Designing a nanobody against a Caenorhabditis tropicalis DUF4178 protein

The target was a DUF4178 domain-containing protein from the nematode Caenorhabditis tropicalis, possibly just one domain of it. The binder was a 112-residue nanobody, and both chains are numbered sequentially rather than by an antibody scheme. All structures here were predicted, and every verdict on binding was computed from their interfaces, not measured.

Target sequence: MVMIIRRYDIPISYRWYEIVMEIDVQSHVRKIYLDSALVIEDNAYKLIDRRIDIEGKKVLIADCSEKLDYVVTVDDKPLAAHIEDHSKIYSTWEVTLPGGAKTKVVANRKSELETVYFRGKKLPGLTRTSILSGFWKLEWSYQEVEFKIEFRLEGTWSETLVMNKCIVPQFKPSTG

Starting nanobody: EVQLVESGGGLVQAGGSLRLSCVASGIIISLREMAWYRQPPGNERDWVATIFGSRTYYADSVKGRFTVSRDNAKNTLYLQMNSLEPEDTATYYCWDFNDDIWGQGTLVTVSS

Co-folded model of the target and the binder:
């Protein structure tokens, strides 16, 4: 059995969705999952664009060659460009909590209050602590895990997420 | 090493046309999702157009005026810009999404 697997991480505001496409090369059966739920099952060689609506956005899966390559668009913008533009507004990290669950930390860098979303919800009541001019932090705890985002403006804006004293690299989304 | 080199920018009068080129080395552009972005003076970079496989996509502001294409034999990406407006004034960049590589940019100035 030969399977082709394509993964697409799709940001809409502070939330991230995952589309997984599995293609059985021998049977030509294609299965498309949204956050692990099967939403489309069809034939990979019928050249029909498929639409999934996510939070009022049109997500289109379009074939772009006979080599089983696809372009995913969000409201007619290619996912690559959509992610690039999203990254101008939001910084995203993925963390593994005790017990193995993965979740996202998302920070809105364009907000004057540096809004942070954790586990899909806005964190209430965060207090900014200035460290130096142009250098500040936000801190919170969840299930005895300590989180900190350090913000720094040194010519360009940067953010660093620390989870229990370990730096978390920024999330690198899959685009197929 | 992947390199992208843009050229073809310059000064053009409103209503005119210009063709930008992006020559790639270290990659095969026909296998890549390639895009044009532009950065107007004092502003952030904005998406202009994307080509991947047989598909092309355009920002609403350039639809019907700009055409992205490629020449696989020359490993070169093109942006044909017609009916240029002063608002098209920007530094134009090509982008290899797959490796997140940008060119140095080429300046287009559209005078009224």
């Amino acid at each position: 059995m030969v399977m082709i697997i394509r993964r697409y991480d799709i940001p809409i505001s502070y939330r991230w969705y995952e589309i997984v496409m599995e293609i059985d090369v021998q049977s030509h059966v294609r299965k498309i999952y949204l956050d692990s739920a099967l939403v489309i099952e069809d034939n990979a060689y019928k050249l029909i664009d498929r639409r999934i609506d996510i939070e009022g956005k049109k997500v289109l899966i379009a074939d772009c060659s006979e080599k089983l390559d696809y372009v995913v668009t969000v409201d007619d913008k290619p996912l690559a460009a959509h992610i690039e533009d999203h990254s101008k507004i939001y910084s995203t990290w993925e963390v593994t909590l005790p017990g193995g669950a993965k979740t996202k930390v998302v920070a809105n860098r364009k907000s004057e209050l540096e809004t942070v979303y954790f586990r899909g919800k806005k964190l209430p009541g965060l207090t900014r602590t200035s460290i130096l001019s142009g250098f500040w932090k936000l801190e919170w705890s969840y299930q005895e895990v300590e989180f900190k985002i350090e913000f720094r403006l040194e010519g360009t804006w940067s953010e660093t997420l620390v989870m229990n004293k370990c730096i978390v690299p920024q999330f690198k989304p899959s685009t197929g | 090493e992947v390199q992208l080199v843009e050229s073809g920018g310059g000064l053009v009068q409103a209503g005119g046309s210009l063709r930008l080129s992006c020559v790639a080395s270290g990659i095969i552009i026909s296998l890549r999702e390639m895009a044009w972005y532009r950065q107007p003076p004092g502003n952030e970079r904005d998406w202009v157009a994307t080509i991947f496989g047989s598909r092309t996509y355009y920002a609403d502001s350039v639809k019907g005026r700009f055409t992205v294409s490629r020449d696989n034999a020359k490993n070169t990406l093109y942006l044909q810009m017609n009916s240029l407006e002063p608002e098209d004034t920007a530094t134009y960049y090509c982008w290899d999404f797959n490796d997140d590589i940008w060119g140095q940019g080429t300046l287009v100035t559209v005078s009224s």

The site ran from a strand surface around the target's Asp63, Val71 and Thr73, past loop residues Asp49, Cys64 and Pro78, to a helix carrying Ala80, Glu84 and Lys88. The nanobody's CDR2 lay over the strands, while its framework and CDR3 met the helix. Each mutant was built on the current lead, initially the starting design, and compared with it.

1. R55F changed a CDR2 arginine that formed salt bridges with the target's Asp49 and Asp63, hydrogen-bonded to the Asp63 backbone and lay against Cys64 and Val71. The mutant came out far behind in the prediction, with no reliable docking. A phenyl ring has neither charge nor hydrogen-bond donors, so it probably left this acidic patch unsatisfied.

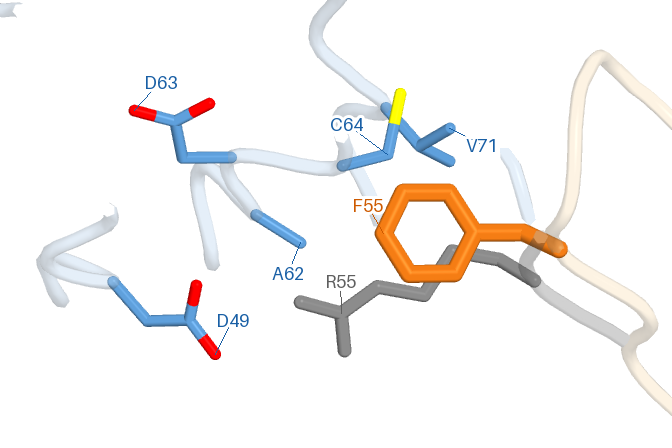
R55F beside the target's Asp49, Asp63, Cys64 and Val71, with the old side chain gray, the new one orange and target residues blue. Here and below, any dashes link polar atoms that lie close in one sampled model; some don't hold up in repeat predictions, and the text doesn't count them.

2. R55S put a small polar residue in place of the same arginine, the partner of the target's Asp49 and Asp63. Predicted binding was greatly reduced, and again no dependable complex emerged. Since small and bulky replacements fared alike, the missing charge and reach seemed likelier causes than crowding.

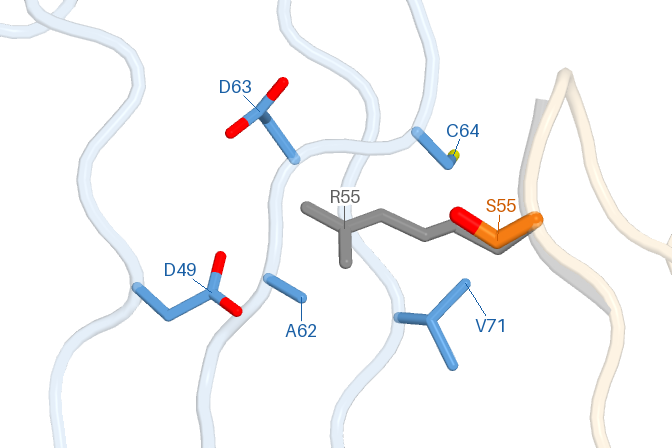
R55S with the target's Asp49, Asp63, Cys64 and Val71.

3. Y57N/W95I replaced CDR2 Tyr57, which rested on the target's Val71, Thr73 and Pro78, and CDR3 Trp95, which covered its Ala80. By the model, this mutant was far less likely to bind and could not be placed with confidence. Losing aromatic surface may have been the cause, but the changes could not be separated.

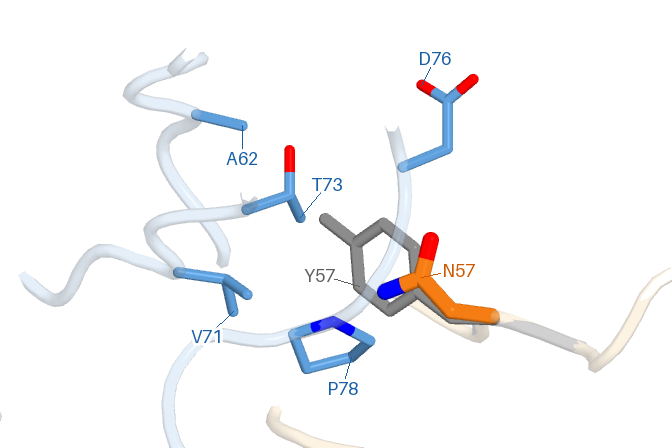
Y57N near the target's Val71, Thr73 and Pro78.

4. Y57F removed only the hydroxyl from the ring lying on the target's Val71, Thr73 and Pro78. Predicted binding was greatly improved, and this became the current lead. Phe57 touched the target's Ala62, Val71 and Thr73, and nanobody Phe52 extended onto Asp69 and Tyr70. In the framework, Arg45 gained a salt bridge to the target's Glu84, while Tyr37 left that residue and Glu44 lost its bridge to the target's Lys110. The hydroxyl had probably been awkward on this largely nonpolar patch, and its removal seemed to let the nanobody settle differently.

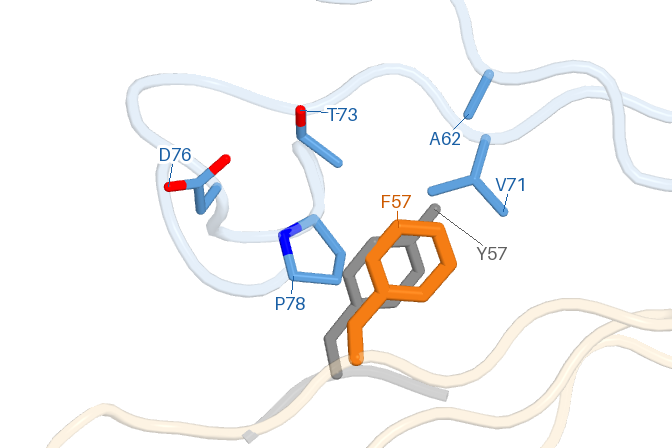
Y57F among the target's Ala62, Val71, Thr73 and Pro78.

5. F52L exchanged the CDR2 ring spanning the target's Cys64, Asp69, Tyr70 and Val71 for a branched side chain. It came out behind in the prediction. Leu52 reached only Cys64 and Val71, and the framework slipped back toward its starting contacts, losing salt bridges to the target's Glu84 and Lys88. Leucine was presumably too small to cover the patch.

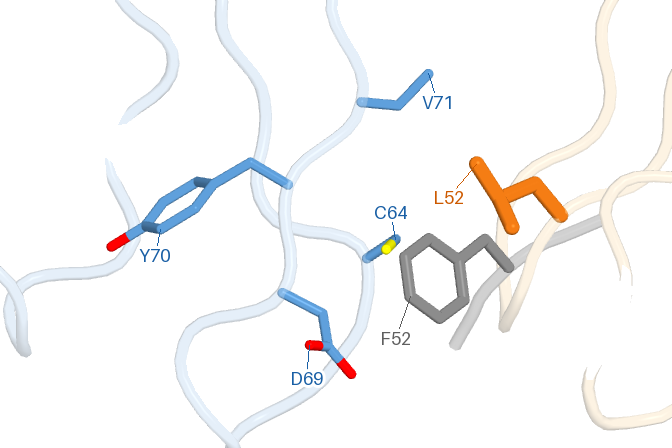
F52L against the target's Cys64, Asp69, Tyr70 and Val71.

6. I29L altered a CDR1 residue with no persistent contact with the target. The model rated the mutant less likely to bind. Leu29 also stayed clear of the target, so the contacts offered no explanation.

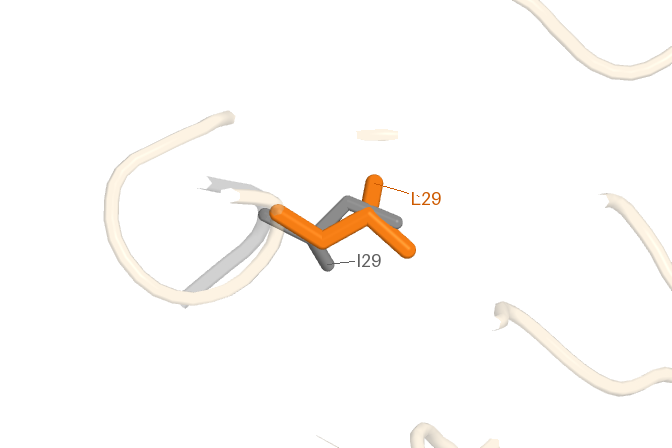
I29L, with no target residue near enough to be drawn.

7. F52N/F57Y changed both CDR2 phenylalanines, the first lying on the target's Cys64 and Asp69 to Val71, the second on Ala62, Val71 and Thr73. Predicted binding fell sharply, with no trustworthy placement. Restoring the hydroxyl undid mutant 4, but the starting design had docked with Tyr57, so the small, polar Asn52 probably added to the damage.

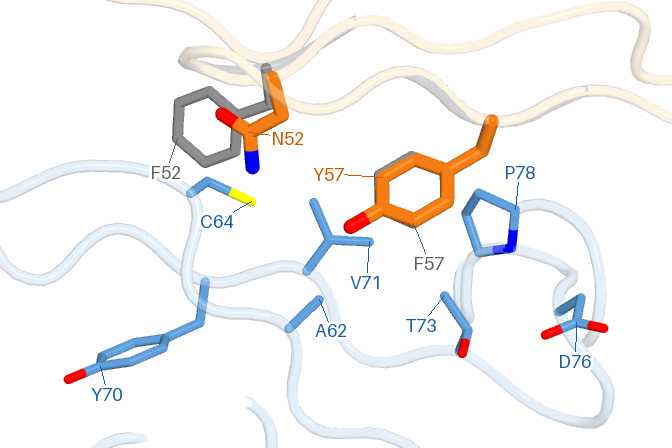
F52N/F57Y with the target's Ala62, Cys64, Tyr70, Val71 and Thr73.

8. S54L/R55K changed Ser54, whose backbone hydrogen-bonded to that of the target's Cys64, and Arg55, which now engaged Asp49, Cys64 and the Asp63 backbone. Predicted binding was essentially unchanged, and the current lead stayed. Lys55 reproduced the arginine's contacts, while Leu54 kept the backbone bond and touched the target's Leu47. Another long, positive side chain apparently sufficed at 55, at least alongside Leu54.

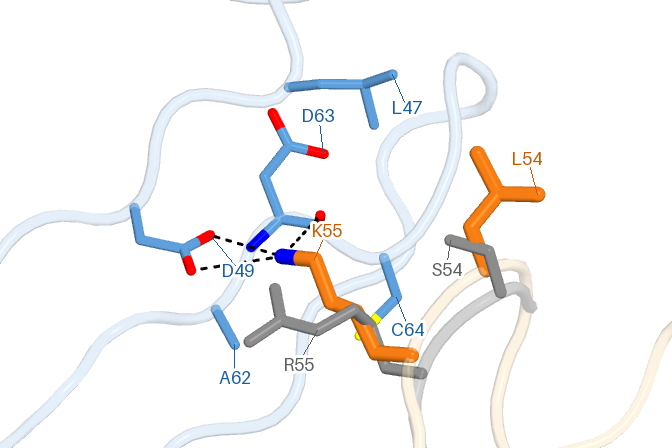
S54L/R55K near the target's Leu47, Asp49, Asp63 and Cys64.

9. G53L/R55L replaced Gly53, which only grazed the target's Cys64, and Arg55, the salt-bridge partner of its Asp49. This pair finished far behind in the prediction, without a credible complex. Removing the charge could have been enough, as in mutants 1 and 2, though a leucine at 53 might also have strained the loop.

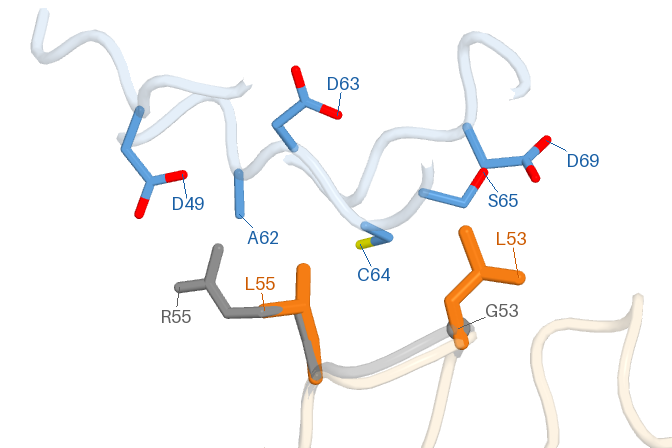
G53L/R55L beside the target's Asp49, Asp63, Cys64 and Asp69.

10. S54D/F57V altered the serine bonded to the target's Cys64 backbone and the ring on its Ala62, Val71 and Thr73. The mutant was much less likely to bind, by the model, and its docking was uncertain. Asp54 would bring negative charge toward an acidic patch and Val57 would cover less surface, so either could have been responsible.

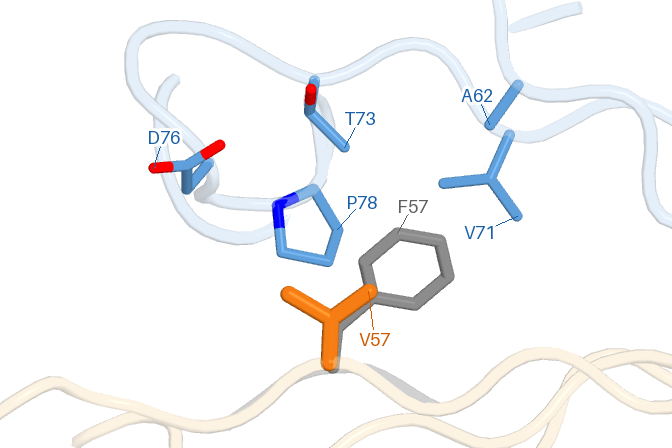
F57V near the target's Ala62, Val71 and Thr73.

11. E33D/F97Y shortened CDR1 Glu33, which brushed the target's Tyr70 and Val71, and added a hydroxyl to CDR3 Phe97, which lay on its Ala80 and Thr175. Predicted binding was heavily reduced, and no reliable arrangement was found. The earlier contacts did not explain so large a response to such conservative changes, and neither was tested alone.

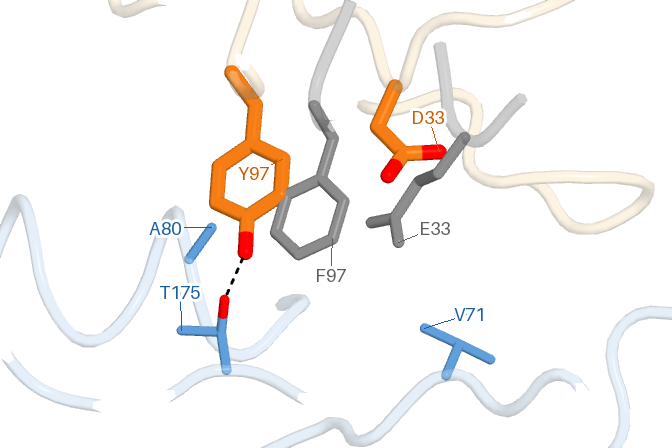
E33D/F97Y with the target's Val71, Ala80 and Thr175.

12. I29L/F97H repeated the CDR1 change away from the target and replaced the phenyl ring on the target's Ala80 and Thr175 with an imidazole. The mutant came out ahead in the prediction, and both changes passed into the current lead. His97 gave up Ala80 but stayed against Thr175 and hydrogen-bonded to it, while Leu29 still made no lasting contact. Because I29L alone had been unfavorable, the gain probably came from histidine and its new polar contact.

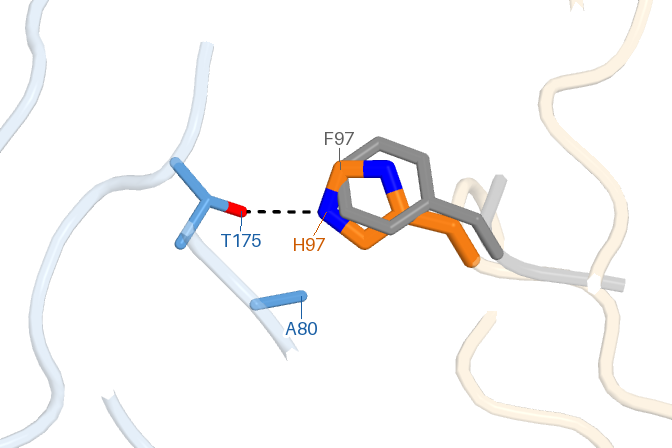
F97H beside the target's Ala80 and Thr175.

13. E33S/F52Y trimmed the glutamate at the edge of the target's Tyr70 and Val71 and added a hydroxyl to the ring covering Cys64 and Asp69 to Val71. The model judged binding far less likely. Ser33 made no consistent contact, Tyr52 lost Val71, and nanobody Phe57 lost the target's Ala62. The hydroxyl may have disturbed the seating of both rings, although the loss of Glu33 could equally have mattered.

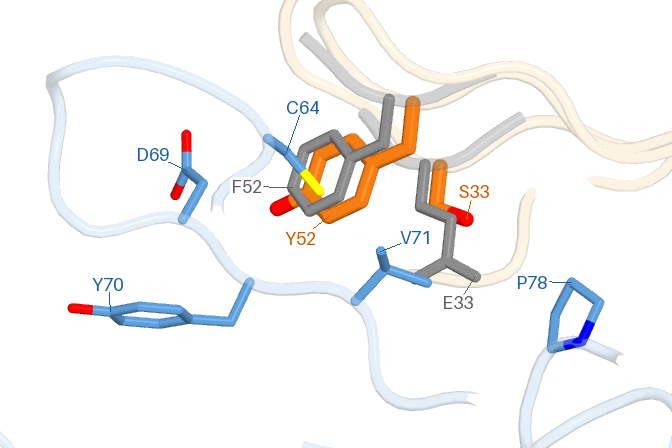
E33S/F52Y near the target's Cys64, Asp69, Tyr70 and Val71.

14. T50E lengthened and charged a CDR2 residue resting on the target's Pro78. Predicted binding held about level, so the change was not kept. Glu50 still lay against Pro78, probably through its methylene groups, and gained no salt bridge.

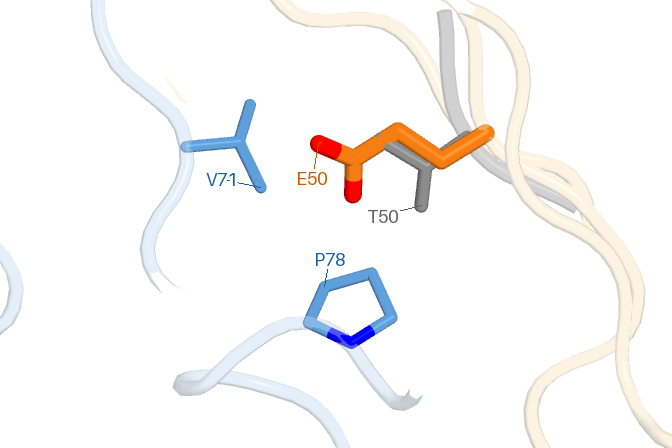
T50E with the target's Val71 and Pro78.

15. H97R replaced the histidine hydrogen-bonded to the target's Thr175. The mutant came out roughly even in the prediction, and histidine was retained. Arg97 also bonded to Thr175 and leaned on Ala80, suggesting that the hydrogen bond mattered more than a ring.

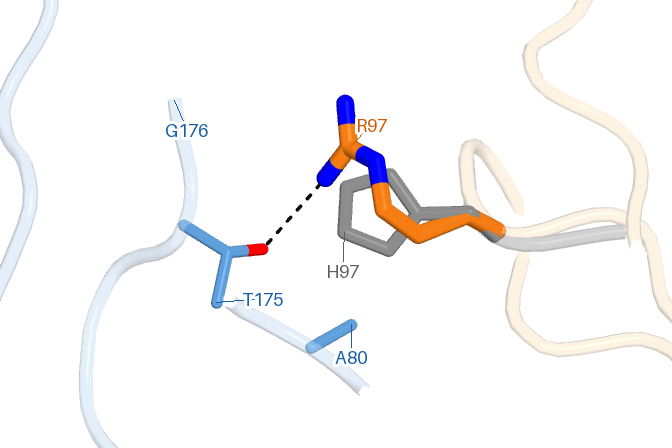
H97R near the target's Ala80, Thr175 and Gly176.

16. F52W/S54P enlarged the ring on the target's Cys64 and Asp69 to Val71 and replaced the serine hydrogen-bonded to the Cys64 backbone. A large drop in predicted binding followed. Trp52 kept the same neighbors, but Pro54 merely touched Cys64, and the nanobody's Arg55 and Phe57 lost Cys64 and Ala62 respectively. Proline lacks a backbone NH, which likely explained the broken pairing, though tryptophan's bulk may have contributed.

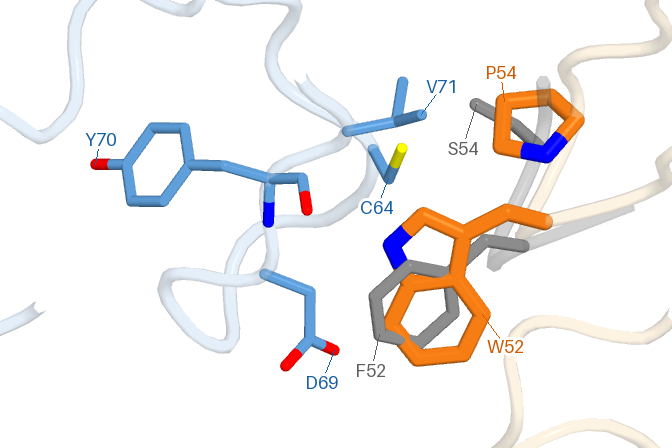
F52W/S54P against the target's Cys64, Asp69, Tyr70 and Val71.

17. T50S removed a methyl group from the threonine on the target's Pro78. It landed far behind in the prediction. Ser50 scarcely reached Pro78, and framework Glu44 and Asp46 lost their contacts with the target's Lys88. Since glutamate had been tolerated, this position seemed to need enough carbon to meet the proline rather than threonine specifically.

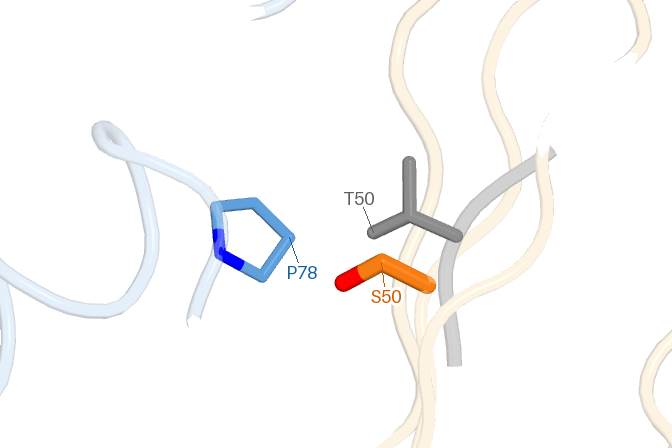
T50S beside the target's Pro78.

The best design overall was mutant 12, carrying I29L/Y57F/F97H, and its predicted binding was greatly improved over the start, with a confidently modelled interface.

Final nanobody: EVQLVESGGGLVQAGGSLRLSCVASGIILSLREMAWYRQPPGNERDWVATIFGSRTFYADSVKGRFTVSRDNAKNTLYLQMNSLEPEDTATYYCWDHNDDIWGQGTLVTVSS

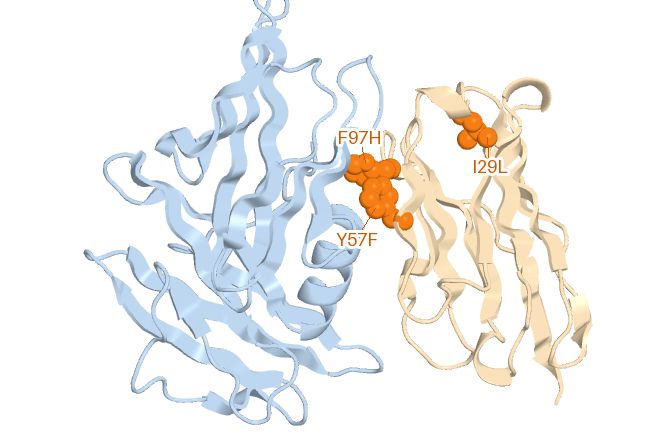
The final complex, with the target pale blue, the nanobody pale orange and side chains that differ from the start shown as orange spheres.

For this target, the predictions favor an interface carried by CDR2. Position 55 wants a long, positive side chain facing the target's Asp49 and Asp63, either arginine or, as seen alongside Leu54, lysine. Phenylalanine is preferred at both 52 and 57, over the patch around the target's Val71. Position 54 should keep its backbone free to pair with the target's Cys64, and 50 needs enough bulk to reach its Pro78. In CDR3, position 97 does best with histidine or arginine bonding to the target's Thr175. The nanobody's Arg45, Asp46 and Trp47 supported the modelled interface around the helix but were never varied.

The predictions argue against a neutral residue at 55, tyrosine at 57, leucine at 52 and serine at 50, and give no reason to prefer leucine at 29. Other replacements at 52, leucine at 53, proline or aspartate at 54, small residues at 57, tyrosine at 97, and changes to Glu33 or Trp95 also warrant caution, though they fared poorly only in pairs and were never tested alone.